The target is a PaaI family thioesterase from Paracoccaceae, and the starting design is an 85-residue, three-helix minibinder. The structures and outcomes described here are unverified computational predictions, not measurements.

Target: MTLATPPVTPPAPTPDMRGFGDYVGTRTIAIRPNWGLVELDLDAWHLNGIPTVHGGVLLTLLDHACGAALTHGSDKALGRAAVTLSLNASFVRGVTGGKIFGIGTCVKRGRSIAFCDAQVEDETGRLIAKASGSFKMMK

Starting design: MSEEEREELRREVMELLDEAAELTRRYLREMPGIKSEEALEDARLFLRVVERLQRMYARGEATGAAVVIRRMLRESIEEIEEAMQ

Here is the predicted structure of the unmutated complex.
Amino acid sequence: MTLATPPVTPPAPTPDMRGFGDYVGTRTIAIRPNWGLVELDLDAWHLNGIPTVHGGVLLTLLDHACGAALTHGSDKALGRAAVTLSLNASFVRGVTGGKIFGIGTCVKRGRSIAFCDAQVEDETGRLIAKASGSFKMMK
Amino acid sequence: MSEEEREELRREVMELLDEAAELTRRYLREMPGIKSEEALEDARLFLRVVERLQRMYARGEATGAAVVIRRMLRESIEEIEEAMQ
């Protein structure tokens, strides 16, 4: 006899969500020029069937951290929008719950294309994932 | 991480936040006319971030990010001190 696990249901979208990142729950908590810190509070619906955090969730956090690193002036109205051109990630360690943090760094800002590194850490600073990517800066 | 380690880390971050705020306010007071307007605006941004983090820590809201925030604050304080020399 196998004990059944309760079903895991993601939250319903709300009208104030501004897209995929808000729905996943990634949230910028600090920025500096060329640097950003993004938080995700893991819920069961973020996990794959193993379970461990889904690679797509980690990619979302890494991408958001890169985007945060490209923001100037702290205010969204002052930041430039960016579109991901490439994001190459390595998933180093599994995690099943708690908070994880994306840390982004803009390592080169060209006229139209920027390059960022990012990593995901847990609360103790352990490396969960890392990435590098390129981004088209929009007007 | 043990509860003692979490509390020590929280205390350390709050001390660094106070130090960063004081240092950045001094920078903004002393460096106009010396540093570019861009550098001054970056410092104003940093001060707003530090003050927001101070409020979050006073409410107990940001304790999970303490390791990352400690690292960022140490690096930022060093950078600002160097820039003021």
């Amino acid at each position: 006899m196998t004990l059944a696990t309760p079903p895991v249901t993601p939250p319903a979208p709300t009208p104030d969500m501004r897209g995929f990142g808000d729905y996943v729950g990634t949230r910028t908590i600090a920025i500096r020029p060329n640097w950003g810190l993004v938080e995700l509070d893991l819920d069961a619906w973020h996990l794959n069937g193993i379970p461990t955090v889904h690679g797509g969730v980690l990619l979302t956090l890494l991408d958001h951290a890169c985007g945060a690193a490209l923001t100037h002036g702290s205010d969204k109205a002052l930041g430039r929008a960016a579109v991901t051109l490439s994001l190459n990630a390595s998933f180093v360690r599994g995690v099943t719950g708690g908070k994880i943090f994306g840390i982004g760094t803009c390592v080169k800002r060209g006229r139209s294309i920027a390059f960022c590194d990012a990593q995901v850490e847990d609360e103790t600073g352990r490396l969960i994932a890392k990435a590098s990517g390129s981004f088209k800066m929009m007007k | 991480m043990s509860e003692e380690e979490r509390e020590e880390l929280r205390r350390e971050v709050m001390e660094l936040l106070d130090e960063a705020a004081e240092l950045t306010r001094r920078y903004l007071r002393e460096m106009p006319g010396i540093k570019s307007e861009e550098a001054l605006e970056d410092a104003r941004l940093f001060l707003r971030v530090v003050e927001r983090l101070q409020r979050m820590y006073a409410r107990g809201e940001a304790t999970g990010a303490a390791v990352v925030i400690r690292r960022m604050l140490r690096e930022s304080i060093e950078e600002i001190e160097e820039a003021m020399q």

The binder lays helices 2 and 3 across a patch of target strands and loops. Helix 2 follows the target from I29 to P33, while helix 3 covers target W35, L37 and I103 and forms salt bridges with target R32 and E121. Binder M1 and R6 reach the target loop at T124 and E123, respectively.

## Variant 1: A65M

Of the two, the starting design and the A65M variant, the starting design is predicted to bind far better. Binder A65, in the loop before helix 3, rests against target F101. With methionine there, the binder finds no reliable placement, suggesting too little room for a long side chain.

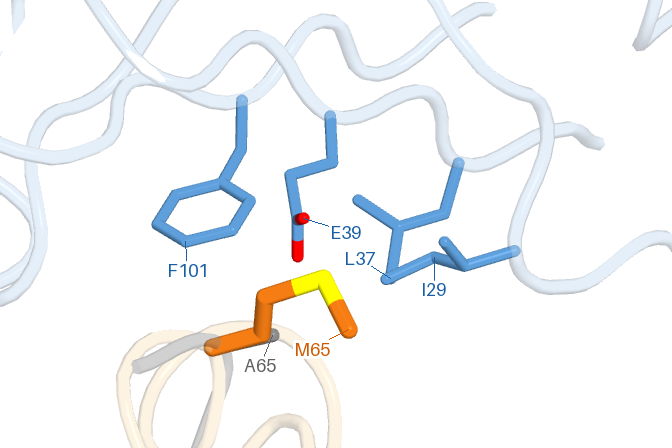
A65M, overlaid on the earlier pose near target L37 and F101, with the old side chain gray, the new one orange and target residues blue. Throughout, dashed lines are the polar contacts of just the one model drawn; the text counts only contacts that most of the models share.

## Variant 2: F46W+A65I+V68N

Under F46W+A65I+V68N, predicted binding is far worse. The original residues meet target R32, F101 and the L37/I103 pair, respectively, whereas the variant has no well-defined binding mode. Added bulk at 46 or 65, or a polar amide against hydrophobic residues at 68, could each be responsible.

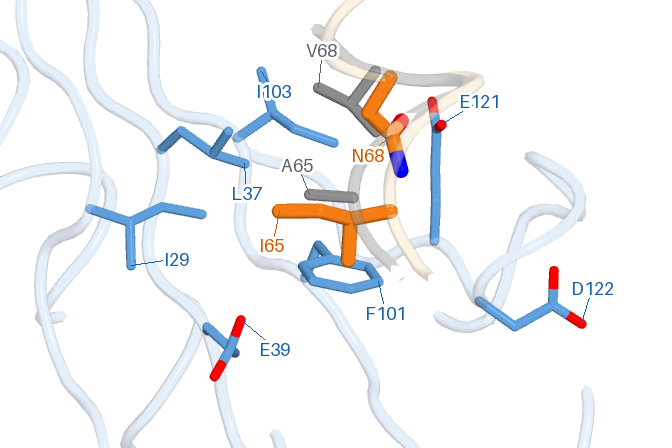
A65I+V68N, overlaid on the earlier pose near target L37, F101 and I103.

## Variant 3: R71Y

R71Y is predicted to destabilize the complex greatly. Binder R71, on helix 3, forms a salt bridge with target E121. Tyrosine has no positive charge to offer, which may explain why the variant cannot be placed with confidence.

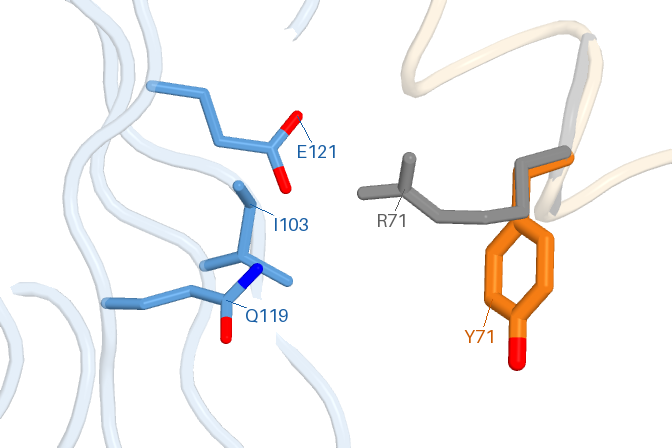
R71Y, overlaid on the earlier pose near target Q119 and E121.

## Variant 4: V67N

The predicted effect of V67N on binding is detrimental. Binder V67, on helix 3, sits against target T124, whereas asparagine only grazes target E123. Valine probably offers a better nonpolar surface for the threonine methyl group.

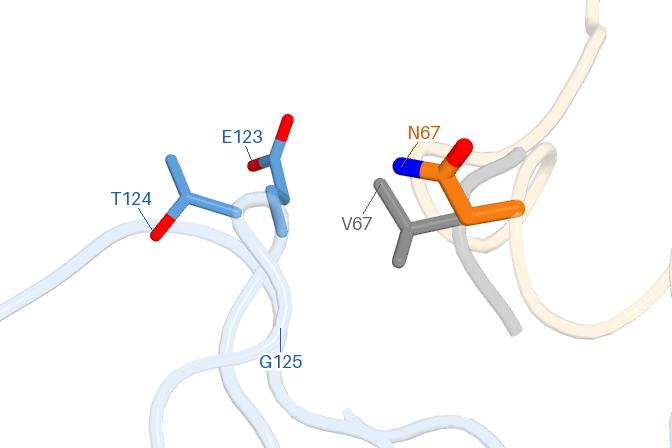
V67N beside target E123 and T124.

## Variant 5: R52F

Between the running best and the R52F variant, the prediction strongly favors the running best. Binder R52, on helix 2, hydrogen-bonds to the backbone of target I29. A phenyl ring cannot donate that bond, a plausible reason why the variant's placement is uncertain.

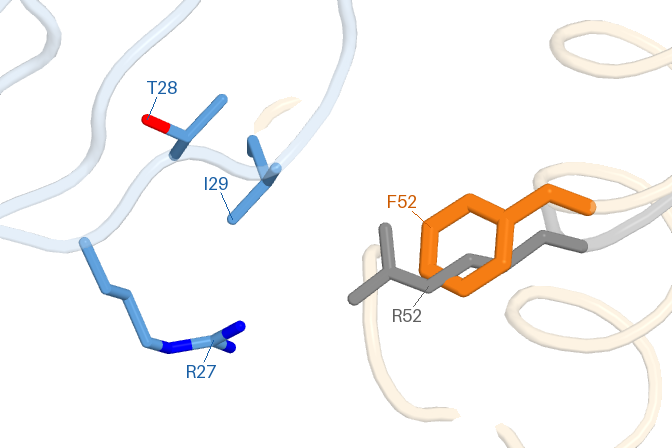
R52F near target T28 and I29.

## Variant 6: V68I

Under V68I, predicted binding is better. On helix 3, valine contacts target L37 and I103; isoleucine keeps both and also reaches target F101 and E121. The extra carbon appears to fill this largely hydrophobic patch more completely, although binder V49 loosens against target A30. V68I is carried forward as the running best.

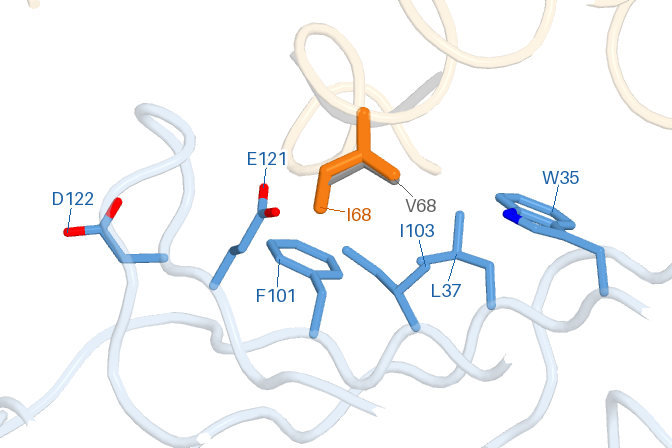
V68I among target L37, F101, I103 and E121.

## Variant 7: A62F+I69T+R71K

A62F+I69T+R71K destabilizes the modelled complex severely. In the running best, loop residue A62 brushes target I29, I69 lies against target L37, and R71 pairs with target E121. The variant has no dependable pose, and added bulk, lost hydrophobic surface and a shorter cation cannot be separated as causes.

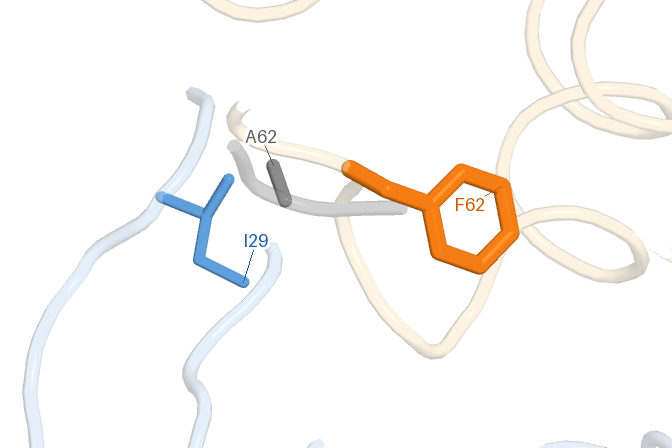
A62F, overlaid on the earlier pose near target I29.

## Variant 8: V49M+R71H+M72F

The computed effect of V49M+R71H+M72F on binding is strongly detrimental. Beforehand, V49 skims target A30 and I31, R71 bridges to target E121, and M72 lies against target R32 and W35. Afterwards, the binding mode is unresolved. Short, mostly neutral histidine is probably a poor partner for glutamate, but either of the other replacements could also contribute.

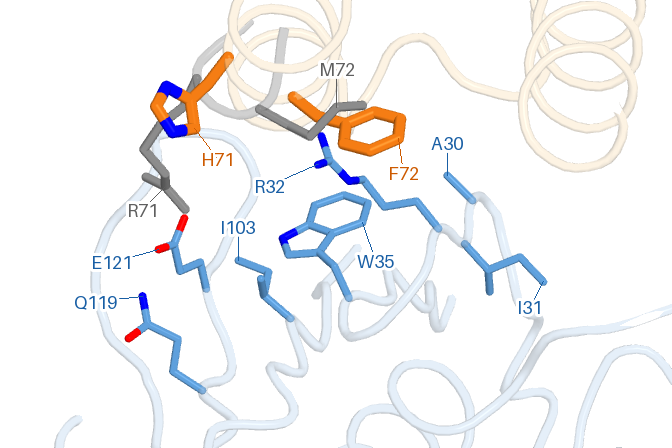
M72F+R71H near target R32, W35 and E121.

## Variant 9: L45F

Of the running best and the L45F variant, neither is predicted to be clearly the better binder. On helix 2, leucine contacts target R32 and P33, and phenylalanine extends this to target I31 and G73. The ring is accommodated, but the wider contact brings no evident gain, so L45 stays.

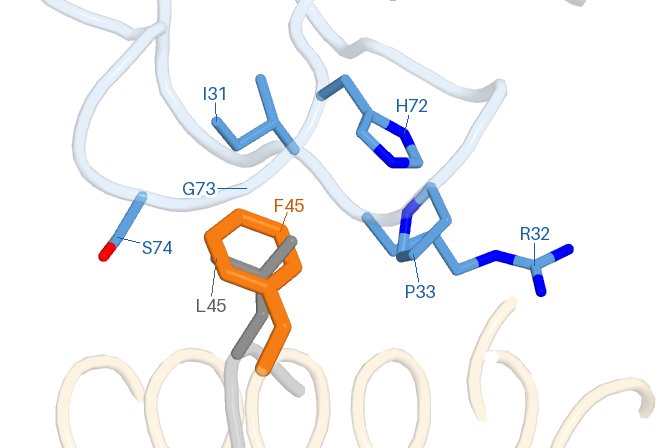
L45F beside target I31, R32, P33 and G73.

## Variant 10: R71K+E75R+S76D

Under R71K+E75R+S76D, computed binding is much worse. Along helix 3, R71 pairs with target E121, E75 has no lasting partner on the target, and S76 hydrogen-bonds to target R32. The variant does not dock convincingly. Lysine and aspartate would seem to complement the target's charges, so geometry may matter, though no single replacement can be blamed.

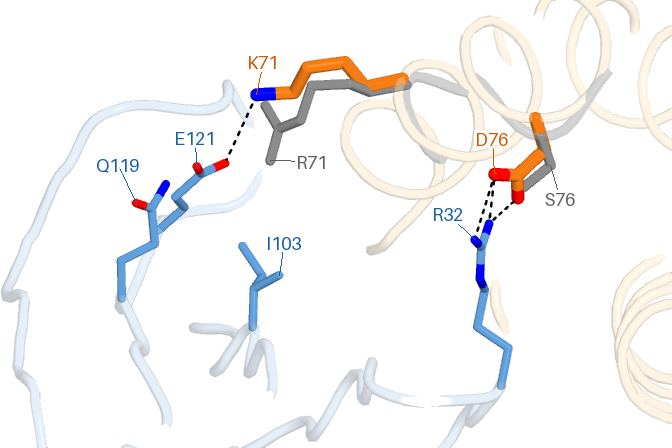
R71K+S76D near target E121 and R32.

## Variant 11: A62F+I68Y+S76Q

A62F+I68Y+S76Q is expected to leave the complex far less stable. The light contact of A62 with target I29, the fit of I68 in its hydrophobic patch and the bond from S76 to target R32 give way to an uncertain pose. Every replacement is larger, making crowding a possible cause.

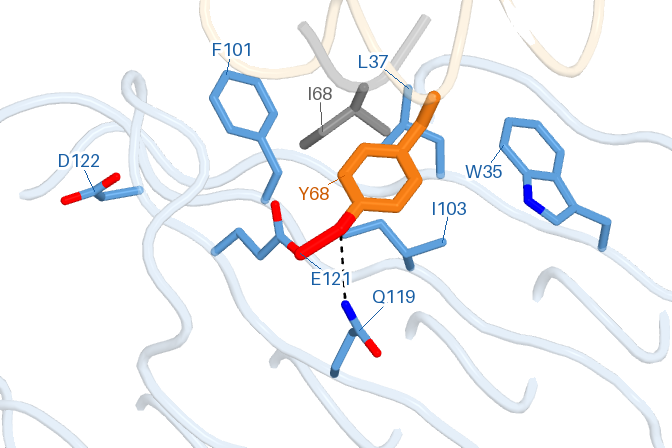
I68Y among target L37, F101 and I103.

## Variant 12: I69V

The modelled effect of I69V on binding is unfavorable. Isoleucine, on helix 3, presses against target L37, which valine scarcely reaches. Binder V49 regains its contact with target A30, but this apparently does not make up for the shorter side chain.

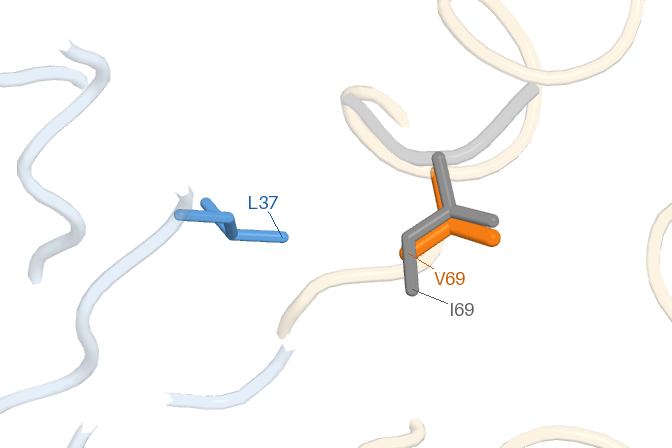
I69V beside target L37.

## Variant 13: M1I+L45M+I68L

Of the running best and the M1I+L45M+I68L variant, the running best is by far the better predicted binder. There, M1 only brushes target E123 and T124, L45 meets target R32 and P33, and I68 occupies its patch. The variant lacks a credible placement although all the replacements are hydrophobic. Leucine's different branching may fit position 68 poorly, but it is not tested alone.

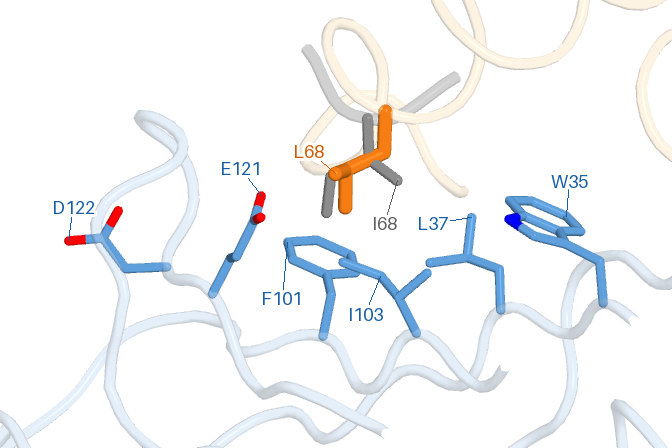
I68L among target L37, F101 and I103.

## Variant 14: A65S

Under A65S, predicted binding is worse. Serine keeps alanine's contact with target F101, while binder I68 loses target E121 and binder L45 gains target I31. A hydroxyl may be unwelcome beside the aromatic ring; together with A65M, this suggests that the position prefers a side chain both small and nonpolar.

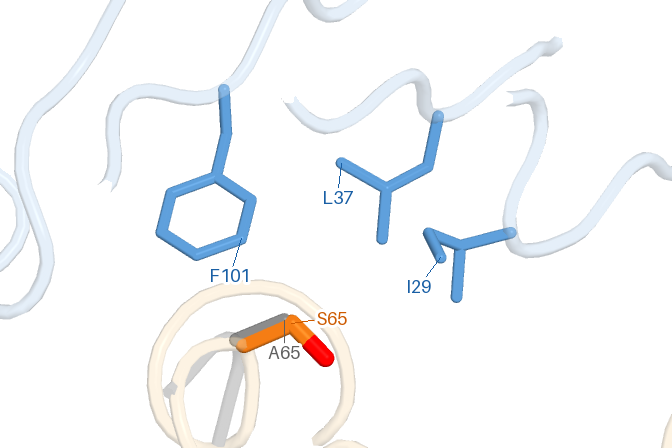
A65S near target L37 and F101.

## Variant 15: L45F+V49T+Y57H

L45F+V49T+Y57H is predicted to stabilize the complex. All three lie on helix 2. F45 keeps leucine's contacts with target R32 and P33 and adds target I31, H72 and G73. Where V49 only skimmed the strand, T49 hydrogen-bonds to the backbone of target I31. Binder L53 now meets target A30, while position 57 makes no persistent target contact before or after.

Because L45F alone changes little, the new hydrogen bond is an attractive explanation, but neither V49T nor Y57H is isolated. All three are carried forward in the running best.

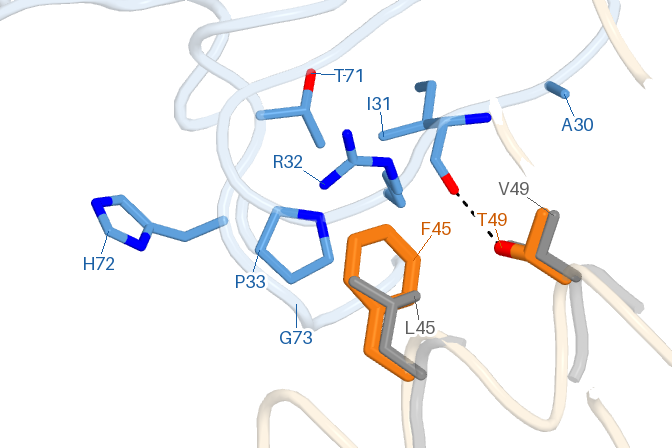
L45F+V49T beside target I31, R32, P33, H72 and G73.

## Variant 16: E3P+K35A+R74K

The predicted effect of E3P+K35A+R74K on binding is about neutral. These binder positions lie in helix 1, a loop and helix 3, respectively, and none engages the target consistently before or after, which probably explains the tolerance. The replacements are not kept.

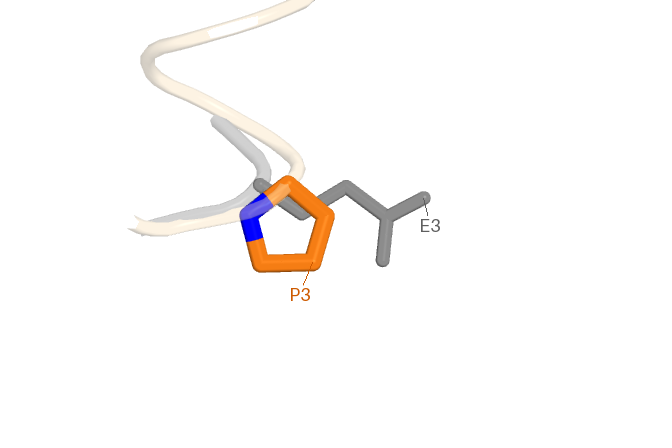
E3P, with no target residue close enough to be drawn.

## Final design and target preferences

The overall best design is variant 15, which carries L45F+V49T+Y57H+V68I. Its interface is modelled with confidence, and it is predicted to bind far better than the start.

Final design: MSEEEREELRREVMELLDEAAELTRRYLREMPGIKSEEALEDARFFLRTVERLQRMHARGEATGAAVIIRRMLRESIEEIEEAMQ

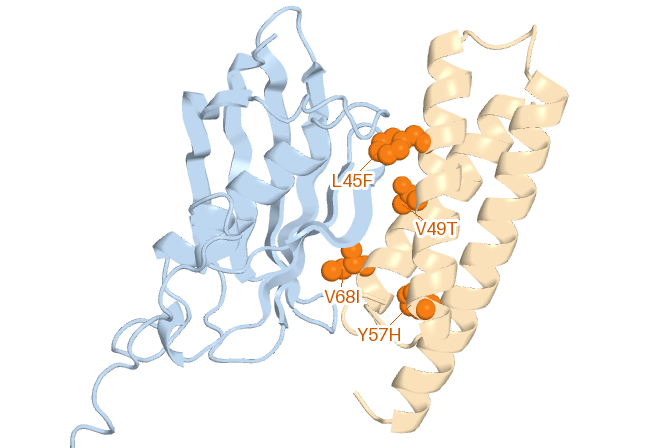
The final complex, with the target pale blue, the binder pale orange and side chains that differ from the start as orange spheres.

The predictions favor closely fitted nonpolar side chains over target L37, F101 and I103: alanine at binder position 65 and isoleucine at 68 and 69. Beside these, they favor V67 against target T124 and R71 paired with target E121; every variant that replaces R71 fares far worse, though only tyrosine is tested alone.

Along target A30 to P33, the favored design combines a hydrogen-bonding threonine at binder position 49 with F45 and L53, while binder D42, F46, M72 and S76 hold their contacts around target R32, P33 and W35. Binder R52 is preferred to phenylalanine, even though its backbone bond is not among the main final contacts.

The predictions argue against bulk or polarity at binder position 65, asparagine at 67, a shorter side chain at 69, and aromatic rings in place of the arginines at 52 and 71.